The target is a nucleoside triphosphate pyrophosphatase from Gammaproteobacteria.

Target sequence: MSHTGPLILASTSVARRRLLERLRIPFLTDAPEIAETPQQGETAAALAGRLAIAKAHAVAARHQAGLVIGGDQTADCAGTLLNKPLSRTAARAQLRSASGRRVVFHSGICIVDAASGQCMHETVPVTVEFRKLDPQAIARYVDCEPALHAAGSFHIEGLGVSLFERVSSDDPSSLVGLPLITLCRLLRSFDYEVLDHASLATPPDSR

Starting nanobody, numbered sequentially along the chain: DVQLQASGGGSVQAGGSLRLSCVASQNVSSFIVMGWYRQVPGSQRERVALIFNGKPYYAGSVEGRFTISRDNAKNSIYLQMNNLKPEDSAVYYCRAVLIDQYWGQGTQVTVSS

Predicted structure:
């Protein structure tokens, strides 16, 4: 059994595009146009899964063929969904509530075969353990790196690492926005082996 | 658990018409996607028509001949199939997507030449 057509990333996220580029495989991008509002009582994990699924299906509907990859990431602290702070005041408050606690990020991923409707999905957790943060440390971090559009109010690939005791993950790419280990495994369920499609390394300089 | 019941299949001569119905056990407006797929024995299931965000989408092979519609009051989607061809013969399945995907029992469409 085989698929036909391209890989399509159902995302406008630069971070997810860059992550997928690490696999060295050809793909297209297409914007999902869906509402991302949480439903009443919806957990962070359920939200990430649902939005990844919705994004993949939204884009798949617009293509005659292809494997469409949807992704979404949410975070919770003690079961409470963390929103993007959008202001320095909210970012400081969010970091204060995370101080000394675990924040769990949930990275949802979904693959849809646009031609057949076959669908596989998974949600991958990553745990971030914050050190205890005094108010001055929080204020300095937000002044240095106002992560106002990131749930959790930090950037992992920047200064945010200074806030943690530990990050626990089965997949280092998950916290950035796309769980690549899981993606490769799910692609194999569609008879797509990444290593068969990845571009070859540039030959060494023979001179 | 979501249940989908497909009906309206049957036998028809080429050029004829059929209308498929799919009734859902819950409000059809709550699904992310609903639609119709078909399968011929020995082949992969293939998309026929979908509704996403109120807009229909069709496989190239059926565009212009088939029309998908939704009736929220009856919790149903429909597939009007006109100008049927022998290659349209297949088992037709309705599908709905929420968190998981749900498939109806198939309904056979047979188009004789």

All structures and binding outcomes here are computed predictions, and none comes from an experiment.

The mutant Ile32→Pro/Ile99→Met/Gln101→Tyr is predicted to bind much more weakly than the starting design. Originally, Ile32 in CDR1 rests on the target's helical Ala54, while Ile99 and Gln101 in CDR3 only graze the target. The mutant cannot be placed with confidence, so its contacts are unknown. Proline may distort CDR1, or tyrosine may crowd the interface, but the swaps cannot be separated. The starting sequence remains the working design.

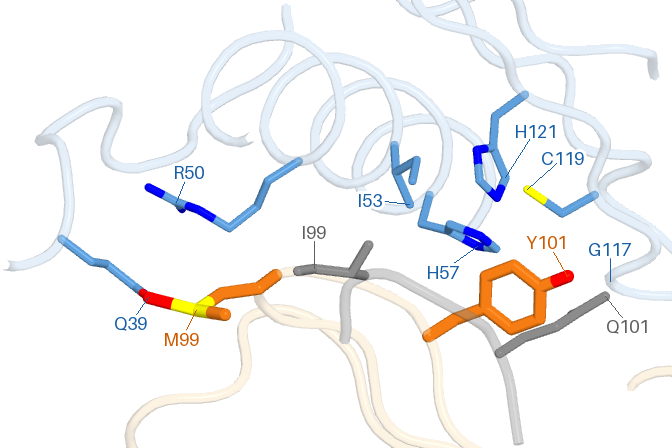
Ile99→Met and Gln101→Tyr near target Ile53, His57, Cys119 and His121, with old side chains gray, new ones orange and target residues blue. Dashes in these pictures mark polar contacts in a single prediction; some don't hold up in repeat predictions, and the text doesn't count them.

With Val33→Thr/Asn53→Lys, the nanobody is predicted to bind much more tightly. Threonine resembles valine in shape but carries a hydroxyl, and it keeps the CDR1 contact with target His57. Neither asparagine nor lysine at CDR2 position 53 touches the target steadily. The binder's Phe52 now also packs against His57, which may help, although the contacts hardly explain so large a gain or show which swap supplies it. Both enter the working design.

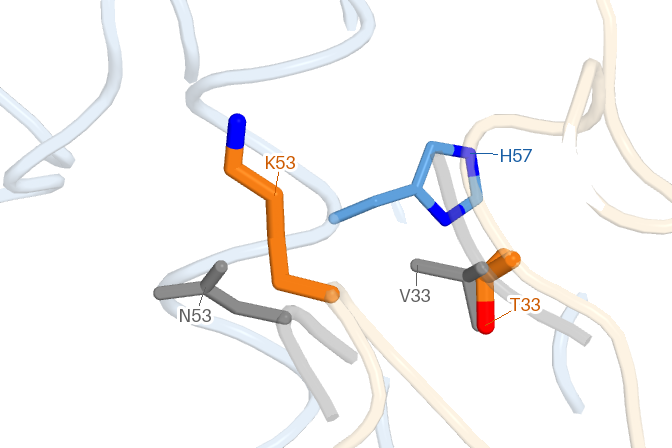
Val33→Thr and Asn53→Lys, shown with target His57.

Gln101→Pro is predicted to bind more weakly. Glutamine packs against Cys119 on a target strand, which proline scarcely reaches. Although the binder's Arg95 gains packing on target Gly117, its Ile32 and Phe52 leave target Ile53 and His57, respectively, and the backbone of its Ile99 loses a hydrogen bond to target His121. Proline's restricted backbone may reshape CDR3 unfavorably in this setting. Glutamine stays.

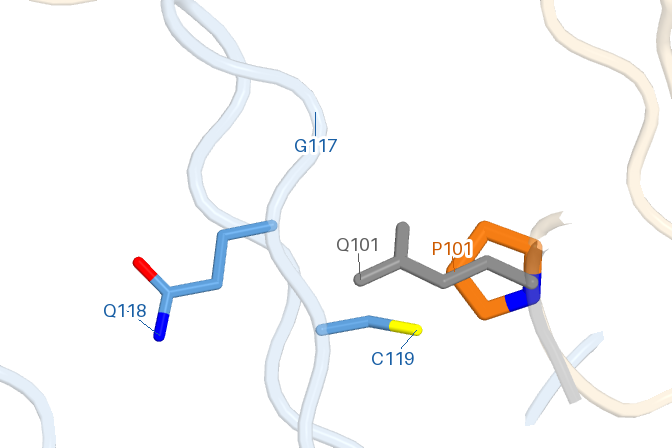
Gln101→Pro beside target Gly117, Gln118 and Cys119.

Weaker binding is also predicted for the CDR2 mutant Phe52→Met/Tyr57→Asp/Tyr58→Asp. Methionine keeps phenylalanine's contacts with target His57 and Ala58, but trades target Ile34 for Ala61. Neither aspartate holds a steady contact, so Tyr57's packing on target Ala61 and Arg62 disappears, along with the hydrogen bond from Tyr58's backbone to target Gln64. The binder's Gly60 lets go of Gln64 too. Small, charged side chains probably cover this surface poorly, and the swaps are dropped.

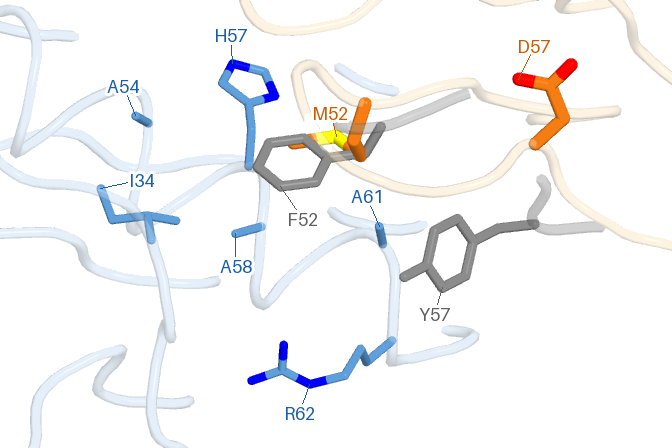
Phe52→Met and Tyr57→Asp with target Ile34, His57, Ala58, Ala61 and Arg62.

On its own, Tyr57→Asp is predicted to bind much more weakly than the working design. The ring that lay on target Ala61 and Arg62 is gone, and no reliable pose emerges. A carboxylate might seem a good partner for arginine, but it cannot replace a broad packing surface. Why this swap fares worse alone than in the triple mutant is unclear. Tyrosine is retained.

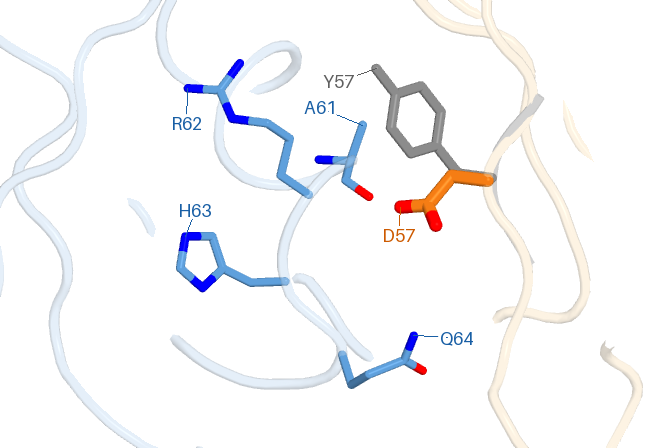
Tyr57→Asp, laid onto the working design's pose, near target Ala61, Arg62, His63 and Gln64.

The pair Tyr57→Met/Tyr58→Arg is predicted to bind much more weakly. Methionine preserves packing on target Ala61 but not Arg62. Arginine only brushes target Gln64, and the backbone hydrogen bonds from binder positions 58 and 60 to that residue both vanish. A flexible chain may support this stretch of the binder less well than a ring, though either swap could be responsible. Neither is kept.

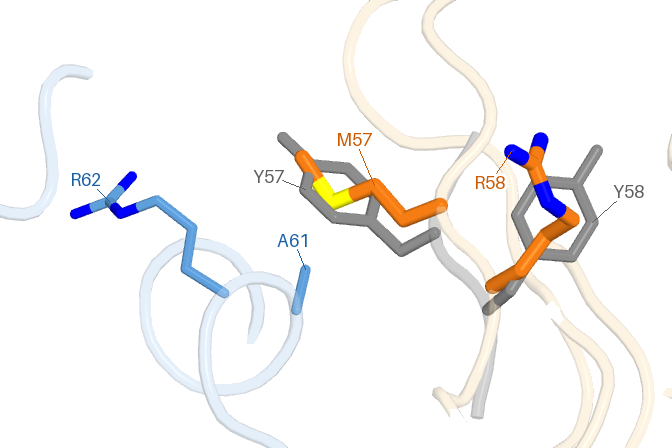
Tyr57→Met and Tyr58→Arg, shown with target Ala61 and Arg62.

For Tyr57→Val, the prediction is much weaker binding. Valine makes only glancing contact with target Ala61 and none with Arg62. Other contacts rearrange: the binder's Phe52 leaves target Ile34 for Ala61, and framework Arg47 loses its hydrogen bond to the Ala61 backbone. Taken with aspartate and methionine, this suggests that position 57 needs tyrosine's reach and flat face, and that hydrophobicity alone is insufficient. The working design is unchanged.

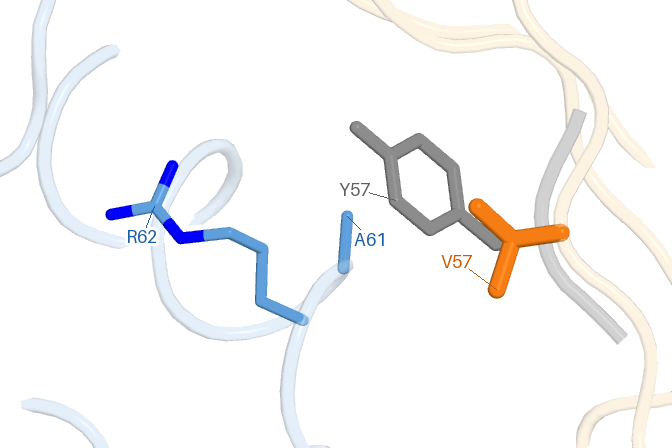
Tyr57→Val next to target Ala61 and Arg62.

Arg95→Gln, at the base of CDR3, is predicted to bind more tightly. Both side chains hydrogen-bond to the backbone of target Gly117, so the positive charge is unnecessary for that contact. With glutamine in place, the binder's Gln101 gains a hydrogen bond to the backbone of target Cys119. The shorter, neutral residue may let CDR3 settle closer to the strand. This swap joins the working design.

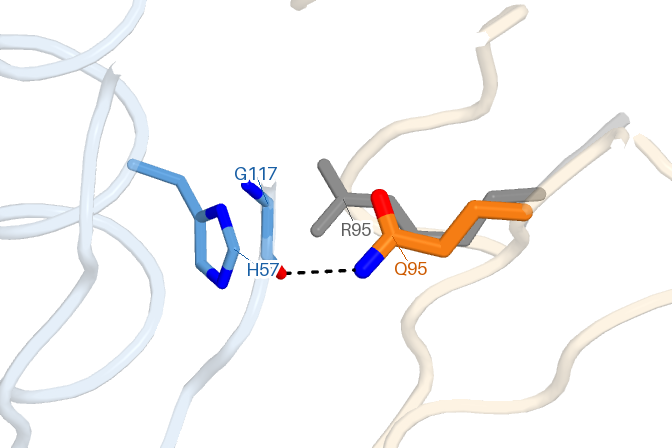
Arg95→Gln with target His57 and Gly117.

The mutant Val28→Ile/Gln95→Arg is predicted to bind more weakly. Position 28 in CDR1 has no steady target contact with either residue. The restored arginine hydrogen-bonds to target Gly117 and also packs on it, but Gln101 loses its bond to target Cys119, and Thr33 leaves target His57. This largely mirrors the previous result and points to arginine as the cause, although an effect of Ile28 cannot be excluded. Val28 and Gln95 remain.

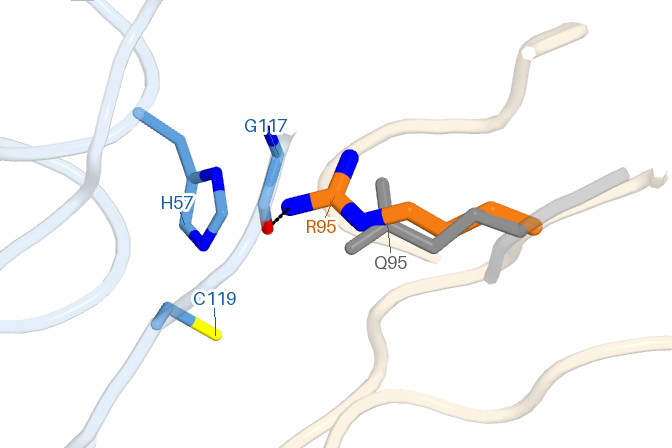
Gln95→Arg among target His57, Gly117 and Cys119.

Made alongside Gln95, Gln101→Pro is predicted to bind much more weakly. Glutamine 101 now packs on target Gln118 and Cys119 and hydrogen-bonds to the Cys119 backbone, whereas proline keeps only the Cys119 packing. The binder's Ile32 and Thr33 also lose target Ile53 and His57. The penalty may be larger than before because glutamine now has more to give up. The swap is discarded.

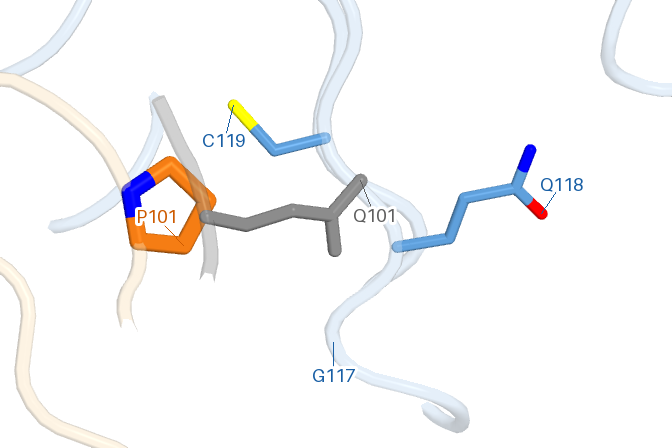
Gln101→Pro against target Gly117, Gln118 and Cys119.

Asp100→Ser in CDR3 is likewise predicted to bind much more weakly. Aspartate hydrogen-bonds to His121 on the target strand, while the shorter, uncharged serine hardly meets it. The same CDR1 contacts with target Ile53 and His57 disappear, as does Arg47's bond to target Ala61. The carboxylate seems to help hold this design in position, so it stays.

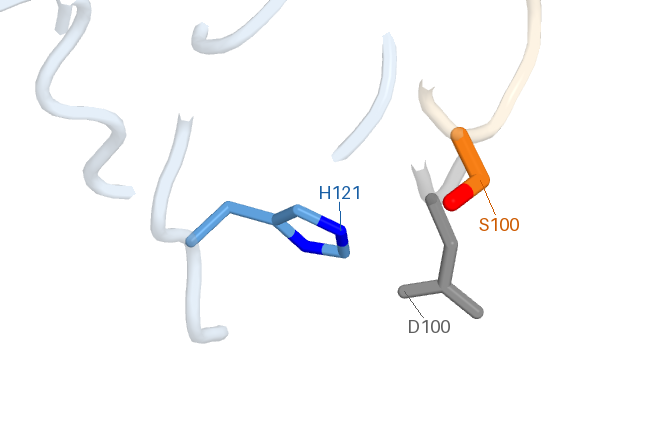
Asp100→Ser beside target His121.

Much weaker binding is predicted for Leu50→Phe/Leu98→Arg. In the working design, Leu50 of CDR2 packs on target Ala61, and Leu98 of CDR3 lightly touches target Ile53. The mutant has no trustworthy pose. Phenylalanine may be too large for the space against the helix, or arginine may bring an unwelcome charge near a nonpolar residue. Both leucines are kept.

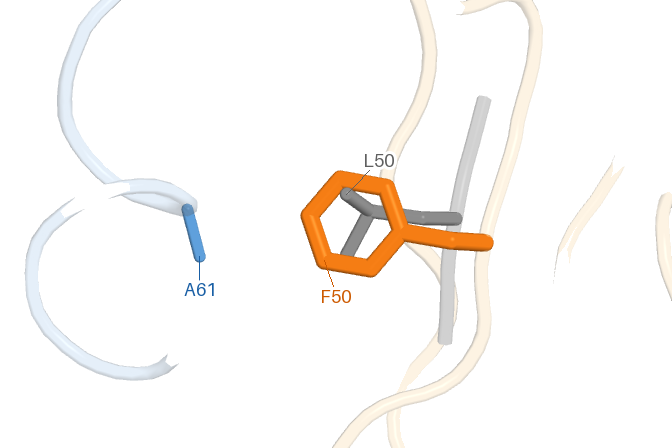
Leu50→Phe next to target Ala61.

Leu50→Ile is predicted to bind about as tightly as the working design. Isoleucine has leucine's size and nonpolar character, and it packs on the same target Ala61. Arg47 loses its hydrogen bond to that residue's backbone with no evident cost. The site appears to tolerate a change in branching, but with nothing gained, leucine stays.

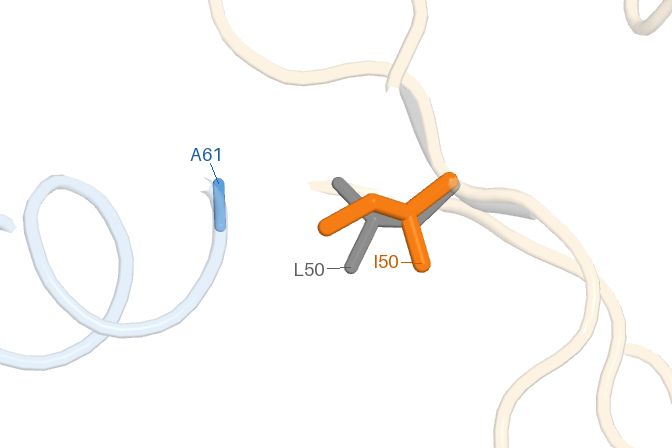
Leu50→Ile facing target Ala61.

Gln101→Phe is predicted to bind much more weakly. The ring reaches widely, packing on target Ile53, His57, Cys110, Val112, Cys119 and His121. However, glutamine's hydrogen bond to the Cys119 backbone is lost, together with CDR1's contacts on Ile53 and His57 and Arg47's bond to target Ala61. The ring may wedge between helix and strand and displace the rest of the binder. More contact at one residue need not improve the whole interface, and the swap is set aside.

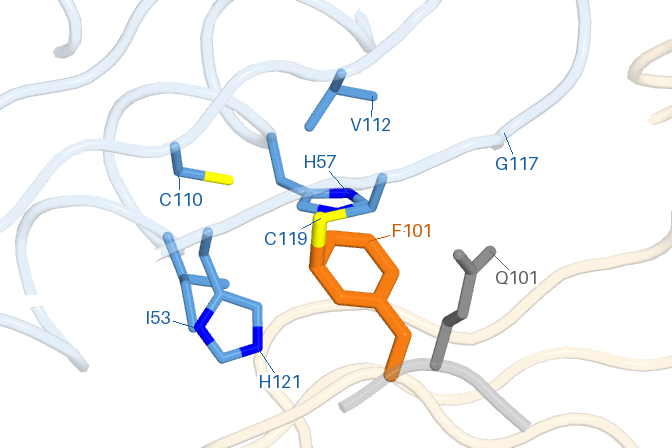
Gln101→Phe among target Ile53, His57, Cys110, Val112, Cys119 and His121.

With Phe52→Asn/Val97→Tyr, predicted binding is again much weaker. Phenylalanine spans target Ile34, His57 and Ala58, but asparagine touches only Ala61. In CDR3, tyrosine keeps valine's contact with target His57 and extends to Cys119, while Gln101 stops packing on Cys119 and Gln95 loses its bond to target Gly117. Lost nonpolar cover in CDR2 and crowding in CDR3 are both plausible causes. Neither swap is carried forward.

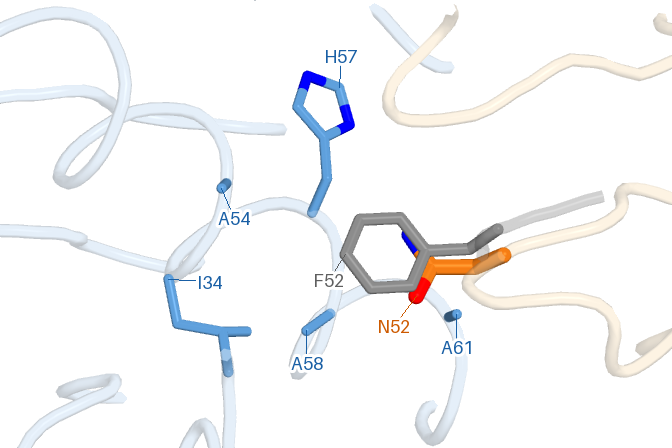
Phe52→Asn with target Ile34, Ala54, His57, Ala58 and Ala61.

Tyr58→Lys leaves predicted binding essentially unchanged. This CDR2 residue hydrogen-bonds to target Gln64 through its own backbone, and lysine preserves the bond. The side chain therefore seems to matter little in this setting. The working design keeps tyrosine.

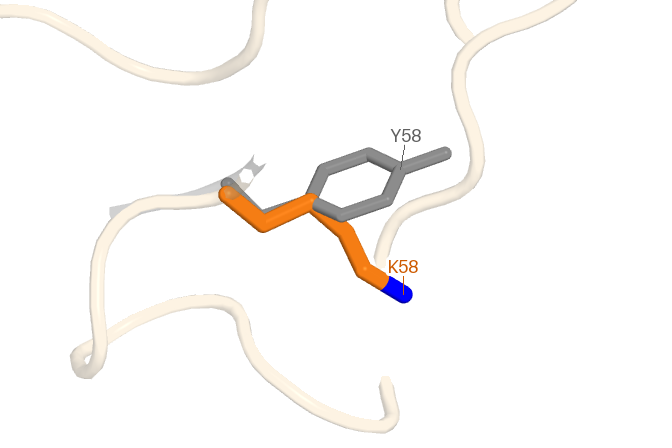
Tyr58→Lys, with no target residue close enough to be drawn.

The mutant Met34→Ile/Leu50→Pro/Gln101→Pro is predicted to bind more tightly. Binder position 34 in CDR1 makes no steady target contact before or after, and Pro50 takes over leucine's packing on target Ala61. Pro101 gives up the hydrogen bond to target Cys119 but packs on both Cys119 and His57. In the framework, Gln44 gains packing on target Ser116 and a hydrogen bond to Gln118, and Arg47 packs on target Gln64. Meanwhile Ile32 leaves target Ile53, and Thr33 and Phe52 leave His57.

Since Pro101 alone twice weakened predicted binding, its companions probably either change how the nanobody sits or outweigh its cost. No individual swap can take the credit, and all three enter the working design.

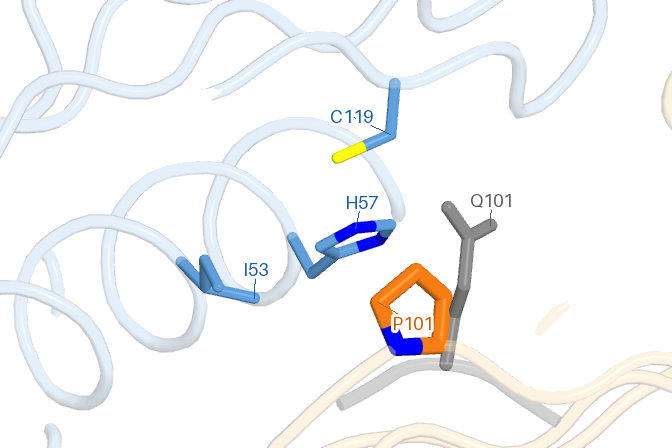
Gln101→Pro with target Ile53, His57 and Cys119, the earlier binder laid onto the mutant's pose.

In this new background, Tyr58→Lys is predicted to bind much more weakly. Lysine now has no steady contact, and the backbone bond to target Gln64 is lost. Gln44's bond to target Gln118 also goes, as do Arg47's bond to target Ala61 and its packing on Gln64. Gains elsewhere, including a bond from Asp100 to target His121, do not compensate. Tyrosine may help maintain this particular pose, so a swap that is neutral in one design can be costly in another. Tyr58 stays.

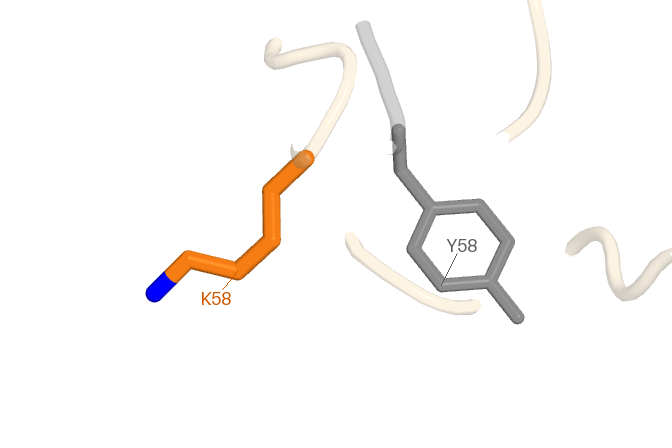
Tyr58→Lys, shown without target residues because none lies close enough.

The best design overall carries Val33→Thr/Met34→Ile/Leu50→Pro/Asn53→Lys/Arg95→Gln/Gln101→Pro. It has a confidently modelled interface and is predicted to bind much more tightly than the starting nanobody.

Final sequence: DVQLQASGGGSVQAGGSLRLSCVASQNVSSFITIGWYRQVPGSQRERVAPIFKGKPYYAGSVEGRFTISRDNAKNSIYLQMNNLKPEDSAVYYCQAVLIDPYWGQGTQVTVSS

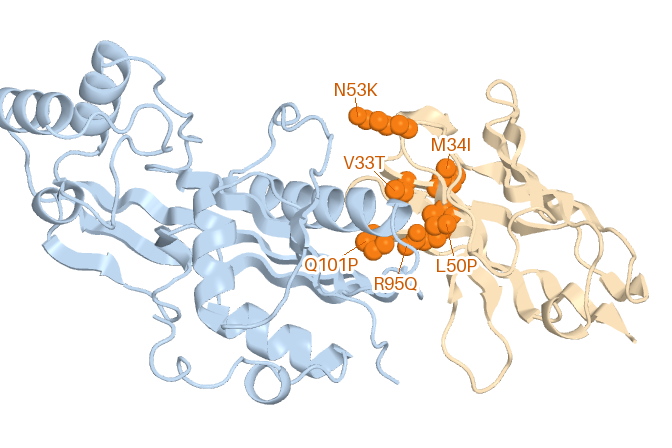
The final complex, with the target pale blue, the binder pale orange and side chains that differ from the start as orange spheres.

Against this target, the predictions favor nonpolar cover of the helix running through Ala54, His57, Ala58, Ala61 and Arg62. The binder supplies it with Ile32, Val97, a compact nonpolar residue at position 50, and the aromatic rings of Phe52 and Tyr57. The evidence is clearest for Tyr57, where every replacement weakens predicted binding.

Around that patch, the favored contacts are largely polar. Framework Arg47 hydrogen-bonds to the backbone of target Ala60, Ala61, His63, Ala114 and Ala115. The backbones of the binder's Tyr58 and Gly60 hold target Gln64, and its Gln44 and Lys53 bond to target Gln118 and Glu33, respectively. Framework Tyr37 and Trp103 pack on target Gly117. In CDR3, the predictions prefer glutamine to arginine at position 95 and aspartate to serine at position 100, although neither makes a steady contact in the final model. Position 101 does well as glutamine, or as proline when the binder also has Ile34 and Pro50.

The predictions argue against shrinking Tyr57, putting an aromatic ring at position 101, or introducing Pro101 alone. Mutants that replace Phe52 or enlarge positions 50, 97 or 98 also fare poorly, though those swaps appear only in combinations. Tyr58 is safest left in place, since tolerance of a swap there depends on the rest of the design.